# Designing a nanobody against a FAS1-like dehydratase domain

The target is a bacterial FAS1-like dehydratase domain-containing protein.

Target sequence: MPMNPAREGTWYAPVRFEVREEHVSRFARAVGDDGSFVPPTFVTAPEISAGLAQAVADAELGLDFARVVHSEQEYEWSRPVRVGDVLEVVSQVESIRTKGGHEFLTLRTEIRDADGDLVVVARSSLVVRGNT

Starting nanobody, numbered sequentially along the chain: QVQLVESGGGLVQPGGSLRLSCAASRSIISLQVVGWYRQAPGKERESVASHLLVGLTHYADSVKGRFTISRDNAKNTVYLQMNSLKPEDTAVYYCTTYDLMTFEESWGQGTQVTVSS

Backbone model:
């Protein structure tokens, strides 16, 4: 079943995410980082907790994650994530496109701190093999 | 918790290849960091490779260009392709997962890889 193009532009509900030292330490171990600083890739944790998890759970979108054959991440940083940050994570289905029997989904995730200041904008671009 | 079962280990000559597989008991590996650690006798466990959702990978310097981590979400399986094996690669290899939402780790029981002539 193809994804529903009517979901393009949808904003999912905000997700609150607290950056705890324990979780950062476990993440650094899991990805093989030496743990000197919060690894820049730790941002995938709040990103996945909101946008991707919400998109997977959105039955009206119809994302079949088992058919994802390629993915990319892009980040526009305003500042690094720090232990102790309390983040507001808000994601949007930015675009849905179909080409050549594949579907292309872009999720845009805006991450702000407790003062409302932007920390990072993430884009996750997924290529989904179509089932024709 | 997620149960992880490794397979594909064994004895191989230097320069040979092995493919390790890790089957997960639940489909939730699609939203997790997956990885491989190894532990040689008398040494601490070390990260070999990790694969974050959305195409982010990391490899230990000692295996770059020789090992490739991948996952098949449809089969709920993680792979480690090991090429150009060296005696220094001899270790017990553990499949690991890390849940990005709960921050819980899961570990397999390990599979032995022995590289010797």
């Amino acid at each position: 079943m193809p994804m529903n193009p009517a979901r393009e532009g949808t904003w999912y509900a905000p997700v609150r995410f607290e950056v705890r030292e324990e979780h950062v330490s476990r993440f650094a171990r899991a990805v093989g980082d030496d743990g000197s600083f919060v690894p820049p890739t730790f941002v995938t944790a709040p990103e996945i907790s909101a946008g991707l998890a919400q998109a997977v759970a959105d039955a009206e979108l119809g994302l079949d994650f088992a058919r994802v054959v390629h993915s990319e991440q892009e980040y526009e940083w305003s500042r690094p994530v720090r232990v102790g940050d309390v983040l507001e994570v808000v994601s949007q289905v930015e675009s849905i496109r179909t080409k050549g029997g594949h579907e292309f989904l872009t999720l845009r995730t805006e991450i702000r701190d407790a003062d409302g200041d932007l920390v990072v904008v993430a884009r996750s671009s997924l290529v989904v093999r179509g089932n024709t | 918790q997620v149960q992880l079962v490794e397979s594909g280990g064994g004895l191989v000559q230097p320069g040979g290849s092995l493919r390790l597989s890790c089957a997960a008991s639940r489909s939730i590996i699609s939203l997790q960091v997956v990885g491989w650690y190894r532990q040689a006798p008398g040494k601490e466990r070390e990260s070999v490779a990790s694969h974050l959702l959305v195409g982010l990978t990391h490899y230990a310097d000692s295996v770059k260009g020789r090992f490739t981590i991948s996952r098949d979400n449809a089969k709920n399986t993680v792979y480690l392709q090991m090429n150009s094996l060296k005696p220094e690669d001899t270790a017990v290899y553990y499949c690991t997962t890390y849940d990005l939402m709960t921050f819980e780790e899961s570990w397999g029981q390990g599979t032995q890889v022995t590289v010797s002539s």

All structures and binding effects described here are computed predictions that experiments would have to confirm.

## Around the target helix ending at V31

Suppose someone swaps in H58→K, in the binder's CDR2. Would that be an upgrade for binding? Yes, a predicted upgrade. H58 hydrogen-bonds to the backbone of target V31 and rests against G32, whereas K58 bonds to the backbone of G32. A flexible, positive side chain may suit the exposed carbonyls at a helix end. This candidate becomes the parent sequence, the best design so far, on which the next replacement is made.

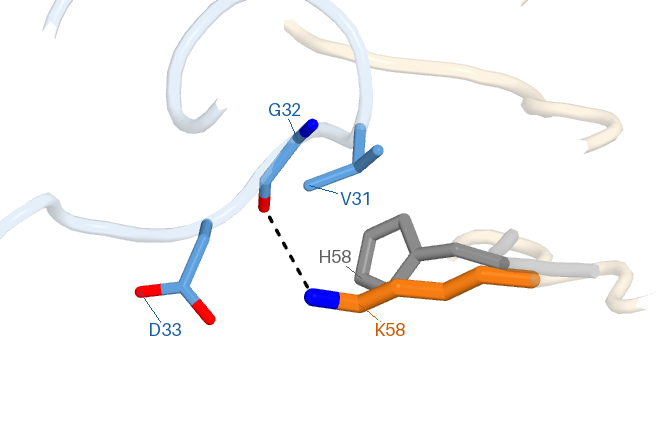
H58→K near target V31, G32 and D33, with the old side chain gray, the new one orange and target residues blue. These views use one predicted model apiece and draw its polar contacts as dashes; the text goes by what most predictions agree on, which may be fewer bonds.

How is the favourability of binding affected by V33→Y in CDR1 together with Y98→R and E105→F in CDR3? It drops sharply in the prediction. In the parent, V33 and Y98 cover target F27 and A30, and E105 forms a salt bridge with target R29. The candidate cannot be placed reliably on the target, so no single replacement can be blamed.

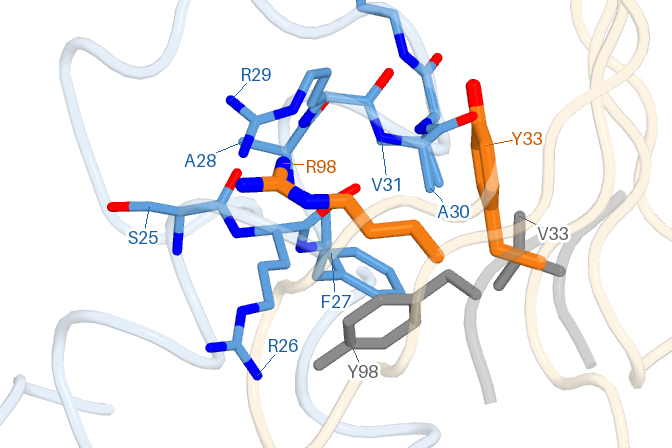
Y98→R and V33→Y, laid onto the earlier design's pose, beside target S25 through G32.

Does Y98→K alone strengthen, weaken or preserve binding? It weakens it greatly, by this estimate. Y98 lies against target R26, F27 and A30 and hydrogen-bonds to the backbone of H23. With lysine, the binding position again becomes uncertain. A positive charge is probably unwelcome on this largely nonpolar patch beside an arginine.

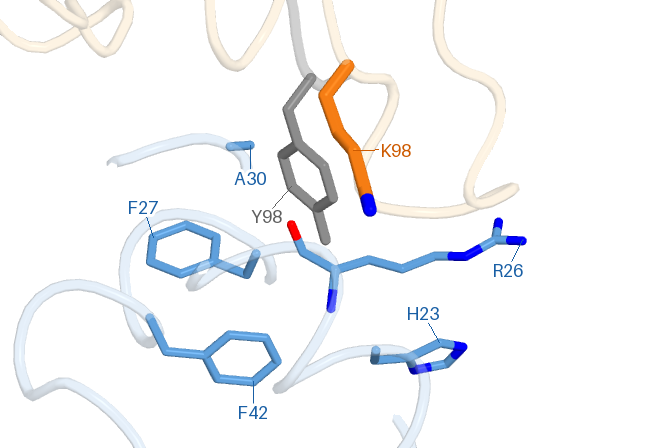
Y98→K with target H23, R26, F27, A30 and F42.

What is the likely effect of S50→M in CDR2? Likely a loss in binding. S50 touches target V31 and hydrogen-bonds to its backbone. Methionine contacts A30 and V31 but cannot make that bond, and binder V33 loses its hold on target F27 and A30. New contacts with target I48 and F65 apparently do not compensate.

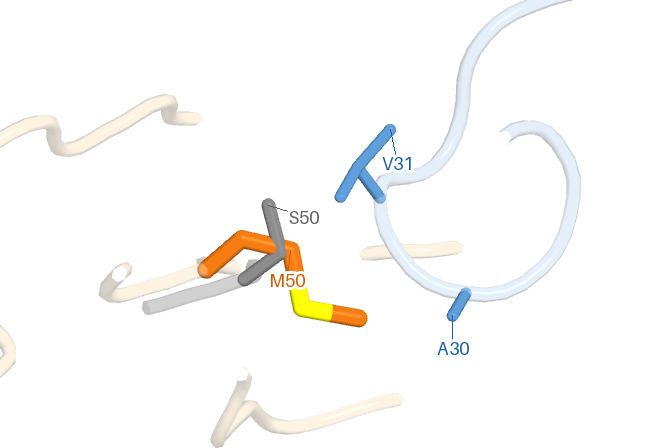
S50→M with target A30 and V31.

Would a candidate carrying V33→Q, S50→N and E105→S outcompete the parent sequence? No, it is predicted to lose by a wide margin. These replacements alter the nonpolar contact with target F27 and A30, the hydrogen-bond partner of V31 and the salt bridge to R29 all at once. No dependable binding arrangement emerges, and their separate effects remain unknown.

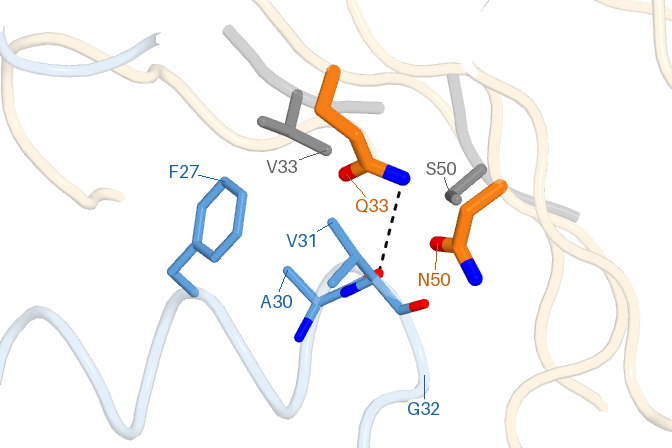
S50→N and V33→Q with target F27, A30, V31 and G32.

Do S50→T, K58→P and, in CDR3, F103→Y together improve binding? No, the prediction is a regression. T50 still touches target V31 but lacks serine's hydrogen bond, and P58 gives up the bond to target G32. Y103 gains a hydrogen bond to target H23 while losing contact with F17. The lost backbone bonds may outweigh the gain, and the parent still carries only H58→K.

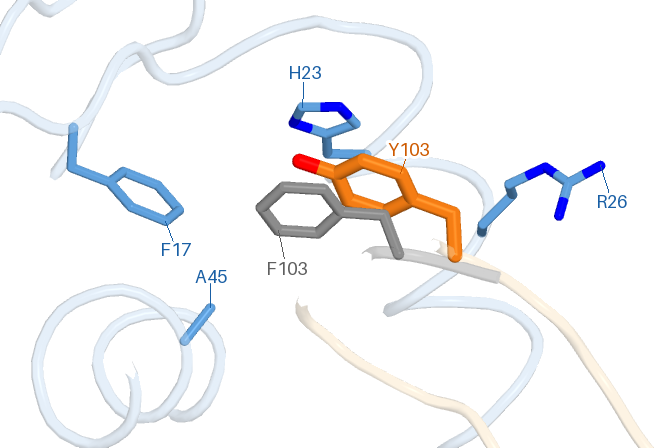
F103→Y with target F17, H23, R26 and A45.

## CDR1 and CDR2 near target I48, L52 and F65

Suppose I29→F goes into CDR1. Would that be an upgrade? Yes, the model favours it. Neither side chain touches the target consistently, and neighbouring binder S30 loses its contact with target F65, so the contacts do not explain the gain. F29 is carried forward.

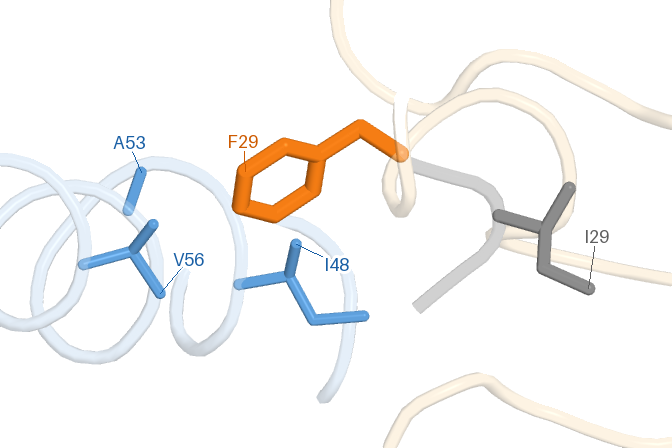
I29→F, with the old binder laid onto the new pose, near target I48, A53 and V56.

How does the favourability of binding respond to L52→I, V54→L and L56→I, all in CDR2? It is predicted to go up. Binder I52 keeps target F27 and T44 and adds V31. L54 trades target T44 for E47 and I48, stays against Q73, and forms backbone hydrogen bonds with strand residues S71 and Q73. I56 adds target Q73 to its contact with T41, and binder F29 now reaches target L52. The reshaped hydrophobic loop seems to fit more closely, though the credit belongs to the group. All three join the parent sequence.

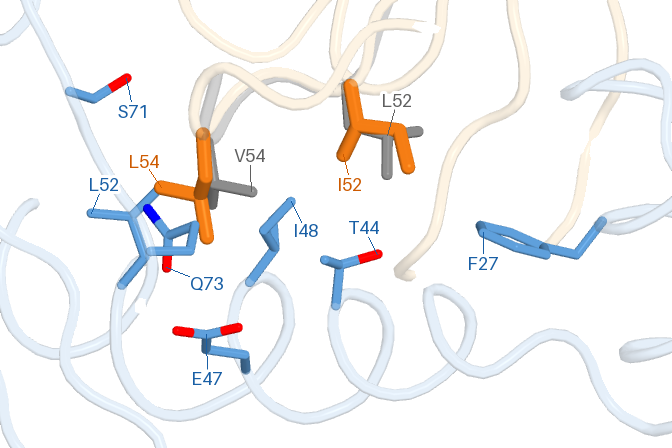
V54→L and L52→I with target F27, T44, E47, I48, L52, S71 and Q73.

What is the best estimate for V33→I, L53→D in CDR2, and Y98→N combined? Binding weakens greatly, by this estimate. I33 sits more firmly against target F27, A30 and V31 than valine does. However, D53 only grazes target F65 and H70, where leucine nestles among I48, L52 and F65, and N98 retains only target A30. Binder L54 also loses its backbone bonds to the strand. Lost hydrophobic coverage is a plausible cause, and it could mask any benefit from I33.

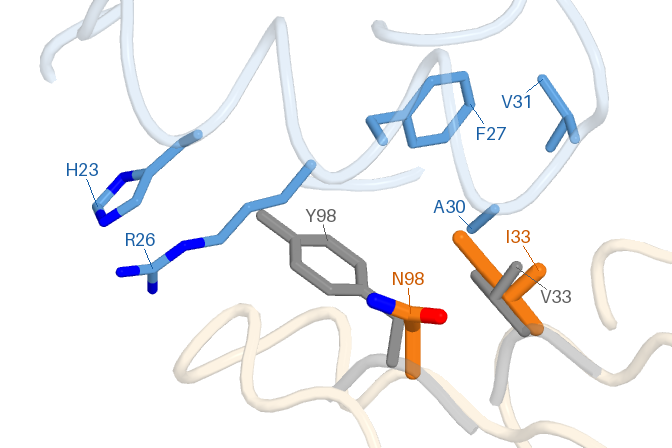
Y98→N and V33→I with target H23, R26, F27, A30 and V31.

What is L53→S likely to do by itself? It likely causes a large loss in binding. Serine only brushes target I48 and F65 and no longer reaches target L52, while binder I28 also lets go of F65. As with aspartate, a short polar side chain seems unable to fill this greasy site.

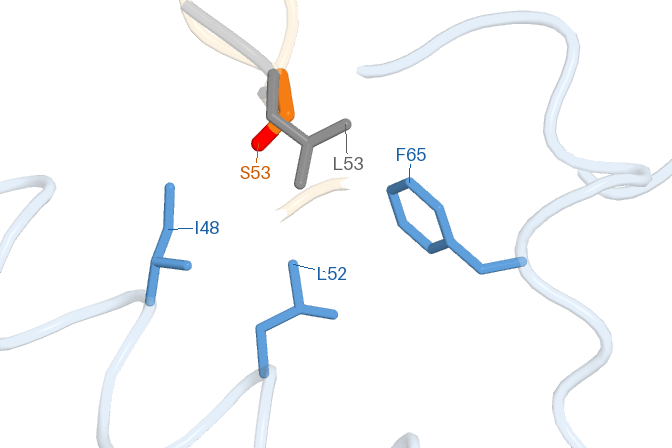
L53→S with target I48, L52 and F65.

## CDR2 between target V31 and the S71 strand

Would S50→R outcompete the parent sequence? No, it would plausibly lose badly. Arginine spreads over target A30, V31 and G32 and bonds to the backbone of A30 instead of V31. Meanwhile, binder Y37 loses its hydrogen bond to the backbone of target R29, and L54 and I56 loosen their grip on target Q73. Like methionine, arginine may be too long to fit without disturbing its neighbours.

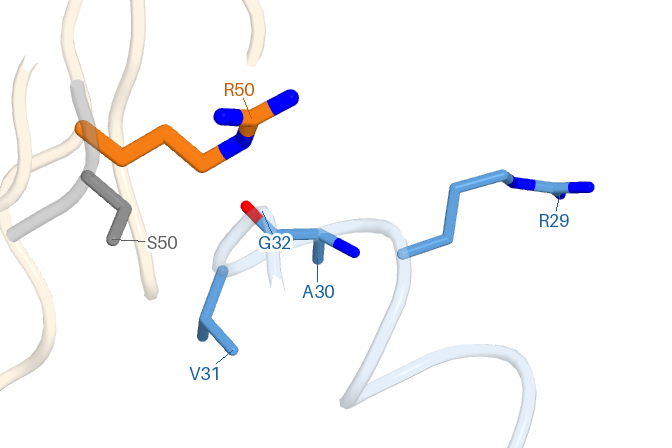
S50→R with target R29, A30, V31 and G32.

Does I52→F represent an improvement in binding? No, a large predicted regression. The ring keeps isoleucine's contacts with target F27, V31 and T44 and adds T41. Binder Y37 and Y98 gain hydrogen bonds to the target backbone, but S50 stops nestling against target V31 and K58 loses its bond to G32. The extra bulk may shift the surrounding interface, so added contacts need not mean a better fit.

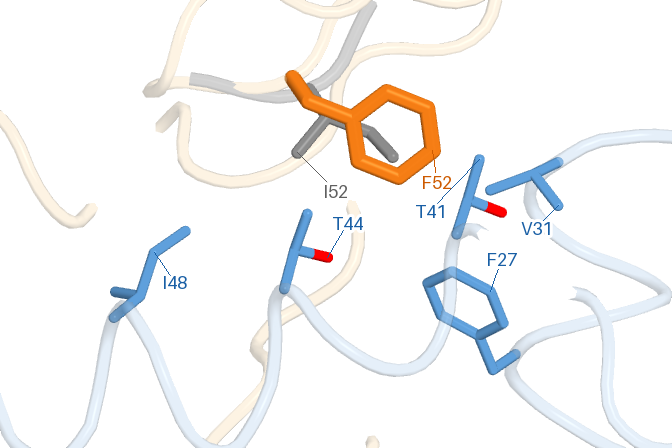
I52→F with target F27, V31, T41, T44 and I48.

Suppose the replacement is I52→N. Would that be an upgrade? No, a predicted downgrade. Asparagine touches and hydrogen-bonds to target T44 but leaves F27 and V31. The polar bond apparently cannot make up for those hydrophobic contacts.

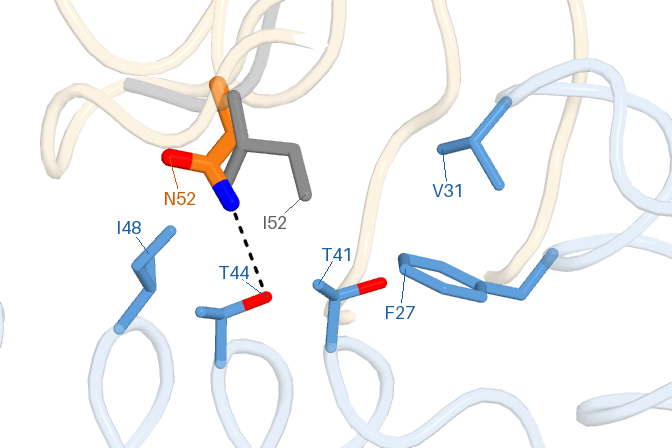
I52→N with target F27, V31, T41, T44 and I48.

How does I52→T affect the favourability of binding? It goes down in the model. Threonine branches like isoleucine but is shorter and polar, and it keeps only target T44. Together, these candidates suggest that the site needs a medium-sized aliphatic side chain, so I52 stays.

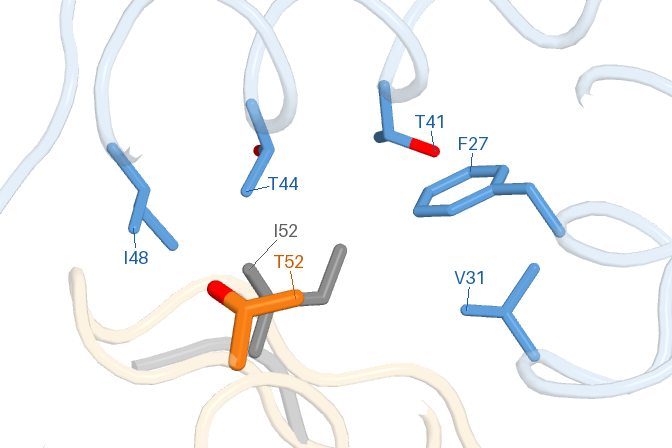
I52→T with target F27, V31, T41, T44 and I48.

Does G55→Y strengthen, weaken or preserve binding? It weakens it greatly, by this estimate. G55 makes only faint contact with target S71. Tyrosine lies against S71 and Q73 and forms a backbone hydrogen bond to S71, but its neighbours suffer: binder L53 loses target L52, and L54 loses target I48 and its backbone bond to Q73. The added side chain probably displaces the loop.

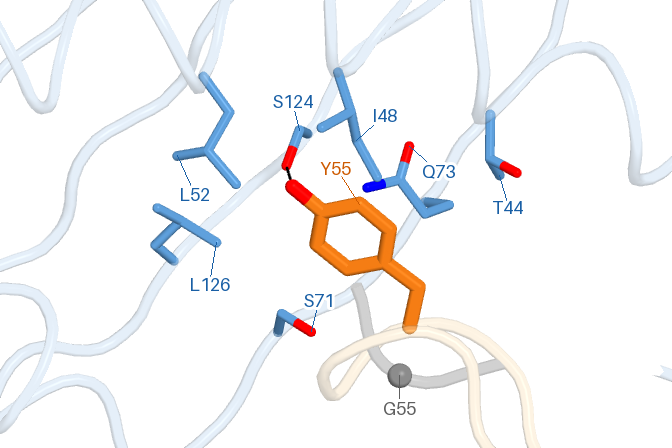
G55→Y with target T44, I48, L52, S71, Q73, S124 and L126.

What is the likely effect of G55→R? Likely a loss in binding. Arginine reaches target H70 and S71, yet binder L53 again loses target L52, and L54 its bond to target Q73. Framework residue N73 of the binder also leaves target F65. The recurring losses suggest that glycine's small size or backbone freedom keeps this loop seated, and it is retained.

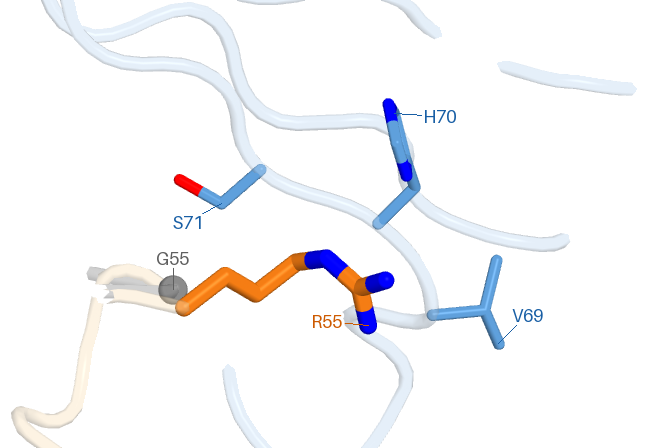
G55→R with target V69, H70 and S71.

## CDR3 beside target R26 and R29

Would Y98→L outcompete the parent sequence? Yes, in the prediction it would. Leucine gives up tyrosine's hydrogen bond to the backbone of target H23 but keeps R26, F27 and A30, and binder F103 gains target F42 and A45. Set against the lysine result, this suggests that nonpolar coverage matters more than the hydrogen bond, and the smaller side chain may let F103 settle deeper. L98 is carried forward.

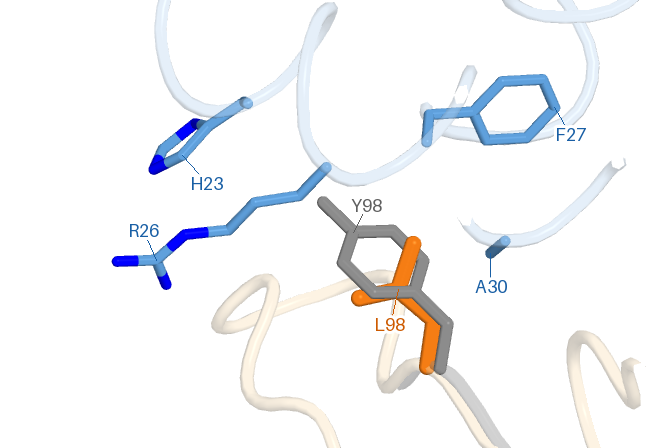
Y98→L with target H23, R26, F27 and A30.

Does E105→D improve binding? No, predicted binding is about the same. Glutamate forms a salt bridge with target R29, which the shorter aspartate scarcely reaches. That bridge may therefore contribute little, and the parent keeps E105.

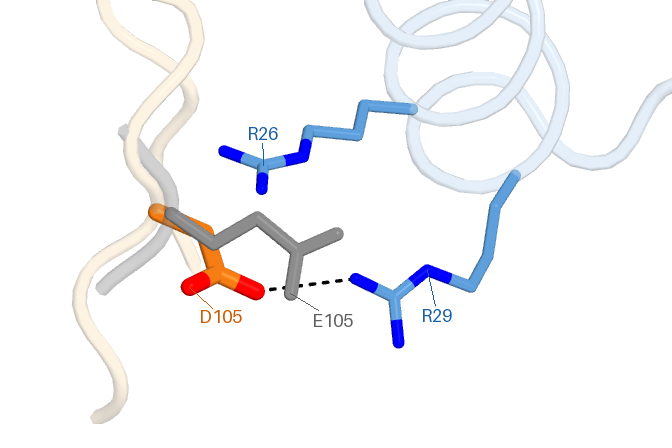
E105→D with target R26 and R29.

## What the target wants from a binder

The best design overall carries I29→F, L52→I, V54→L, L56→I, H58→K and Y98→L. It is predicted to bind far better than the starting nanobody, with a confidently modelled interface.

Final sequence: QVQLVESGGGLVQPGGSLRLSCAASRSIFSLQVVGWYRQAPGKERESVASHILLGITKYADSVKGRFTISRDNAKNTVYLQMNSLKPEDTAVYYCTTLDLMTFEESWGQGTQVTVSS

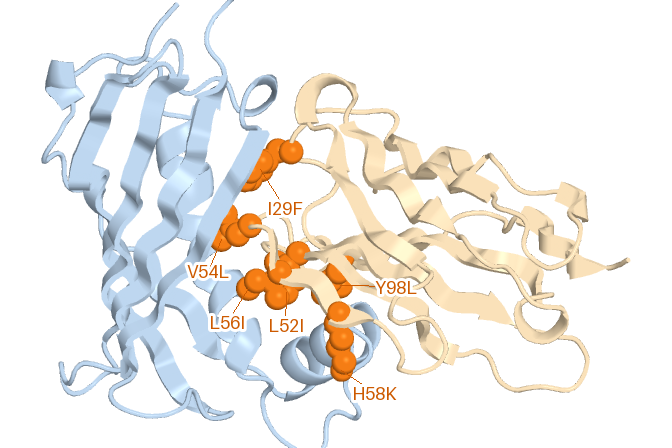
The whole final complex, with the target pale blue, the binder pale orange and side chains that differ from the start as orange spheres.

The predictions favour a well-fitted hydrophobic surface with hydrogen bonds to the target's backbone along its edges. In CDR2, they favour a medium aliphatic residue at binder position 52 against target F27, V31 and T44, and leucine at 53 against target I48, L52 and F65. Binder L54 and I56, adopted together with I52, extend this surface to target Q73, with glycine between them. Small S50 and flexible K58 supply bonds to the backbone of target V31 and G32.

In CDR3, the predictions favour nonpolar leucine at 98 over target R26, F27 and A30. Binder L100 and F103 cover the adjoining surface, though neither is tested alone, and either acidic residue serves at 105. In CDR1, phenylalanine is preferred at 29, where it ends up against target L52, A53 and V56.

The predictions disfavour long side chains at binder position 50, an aromatic or polar residue at 52, short polar residues at 53, bulk at 55 and positive charge at 98. A new contact is a poor trade when it unseats the neighbouring residues that already fit.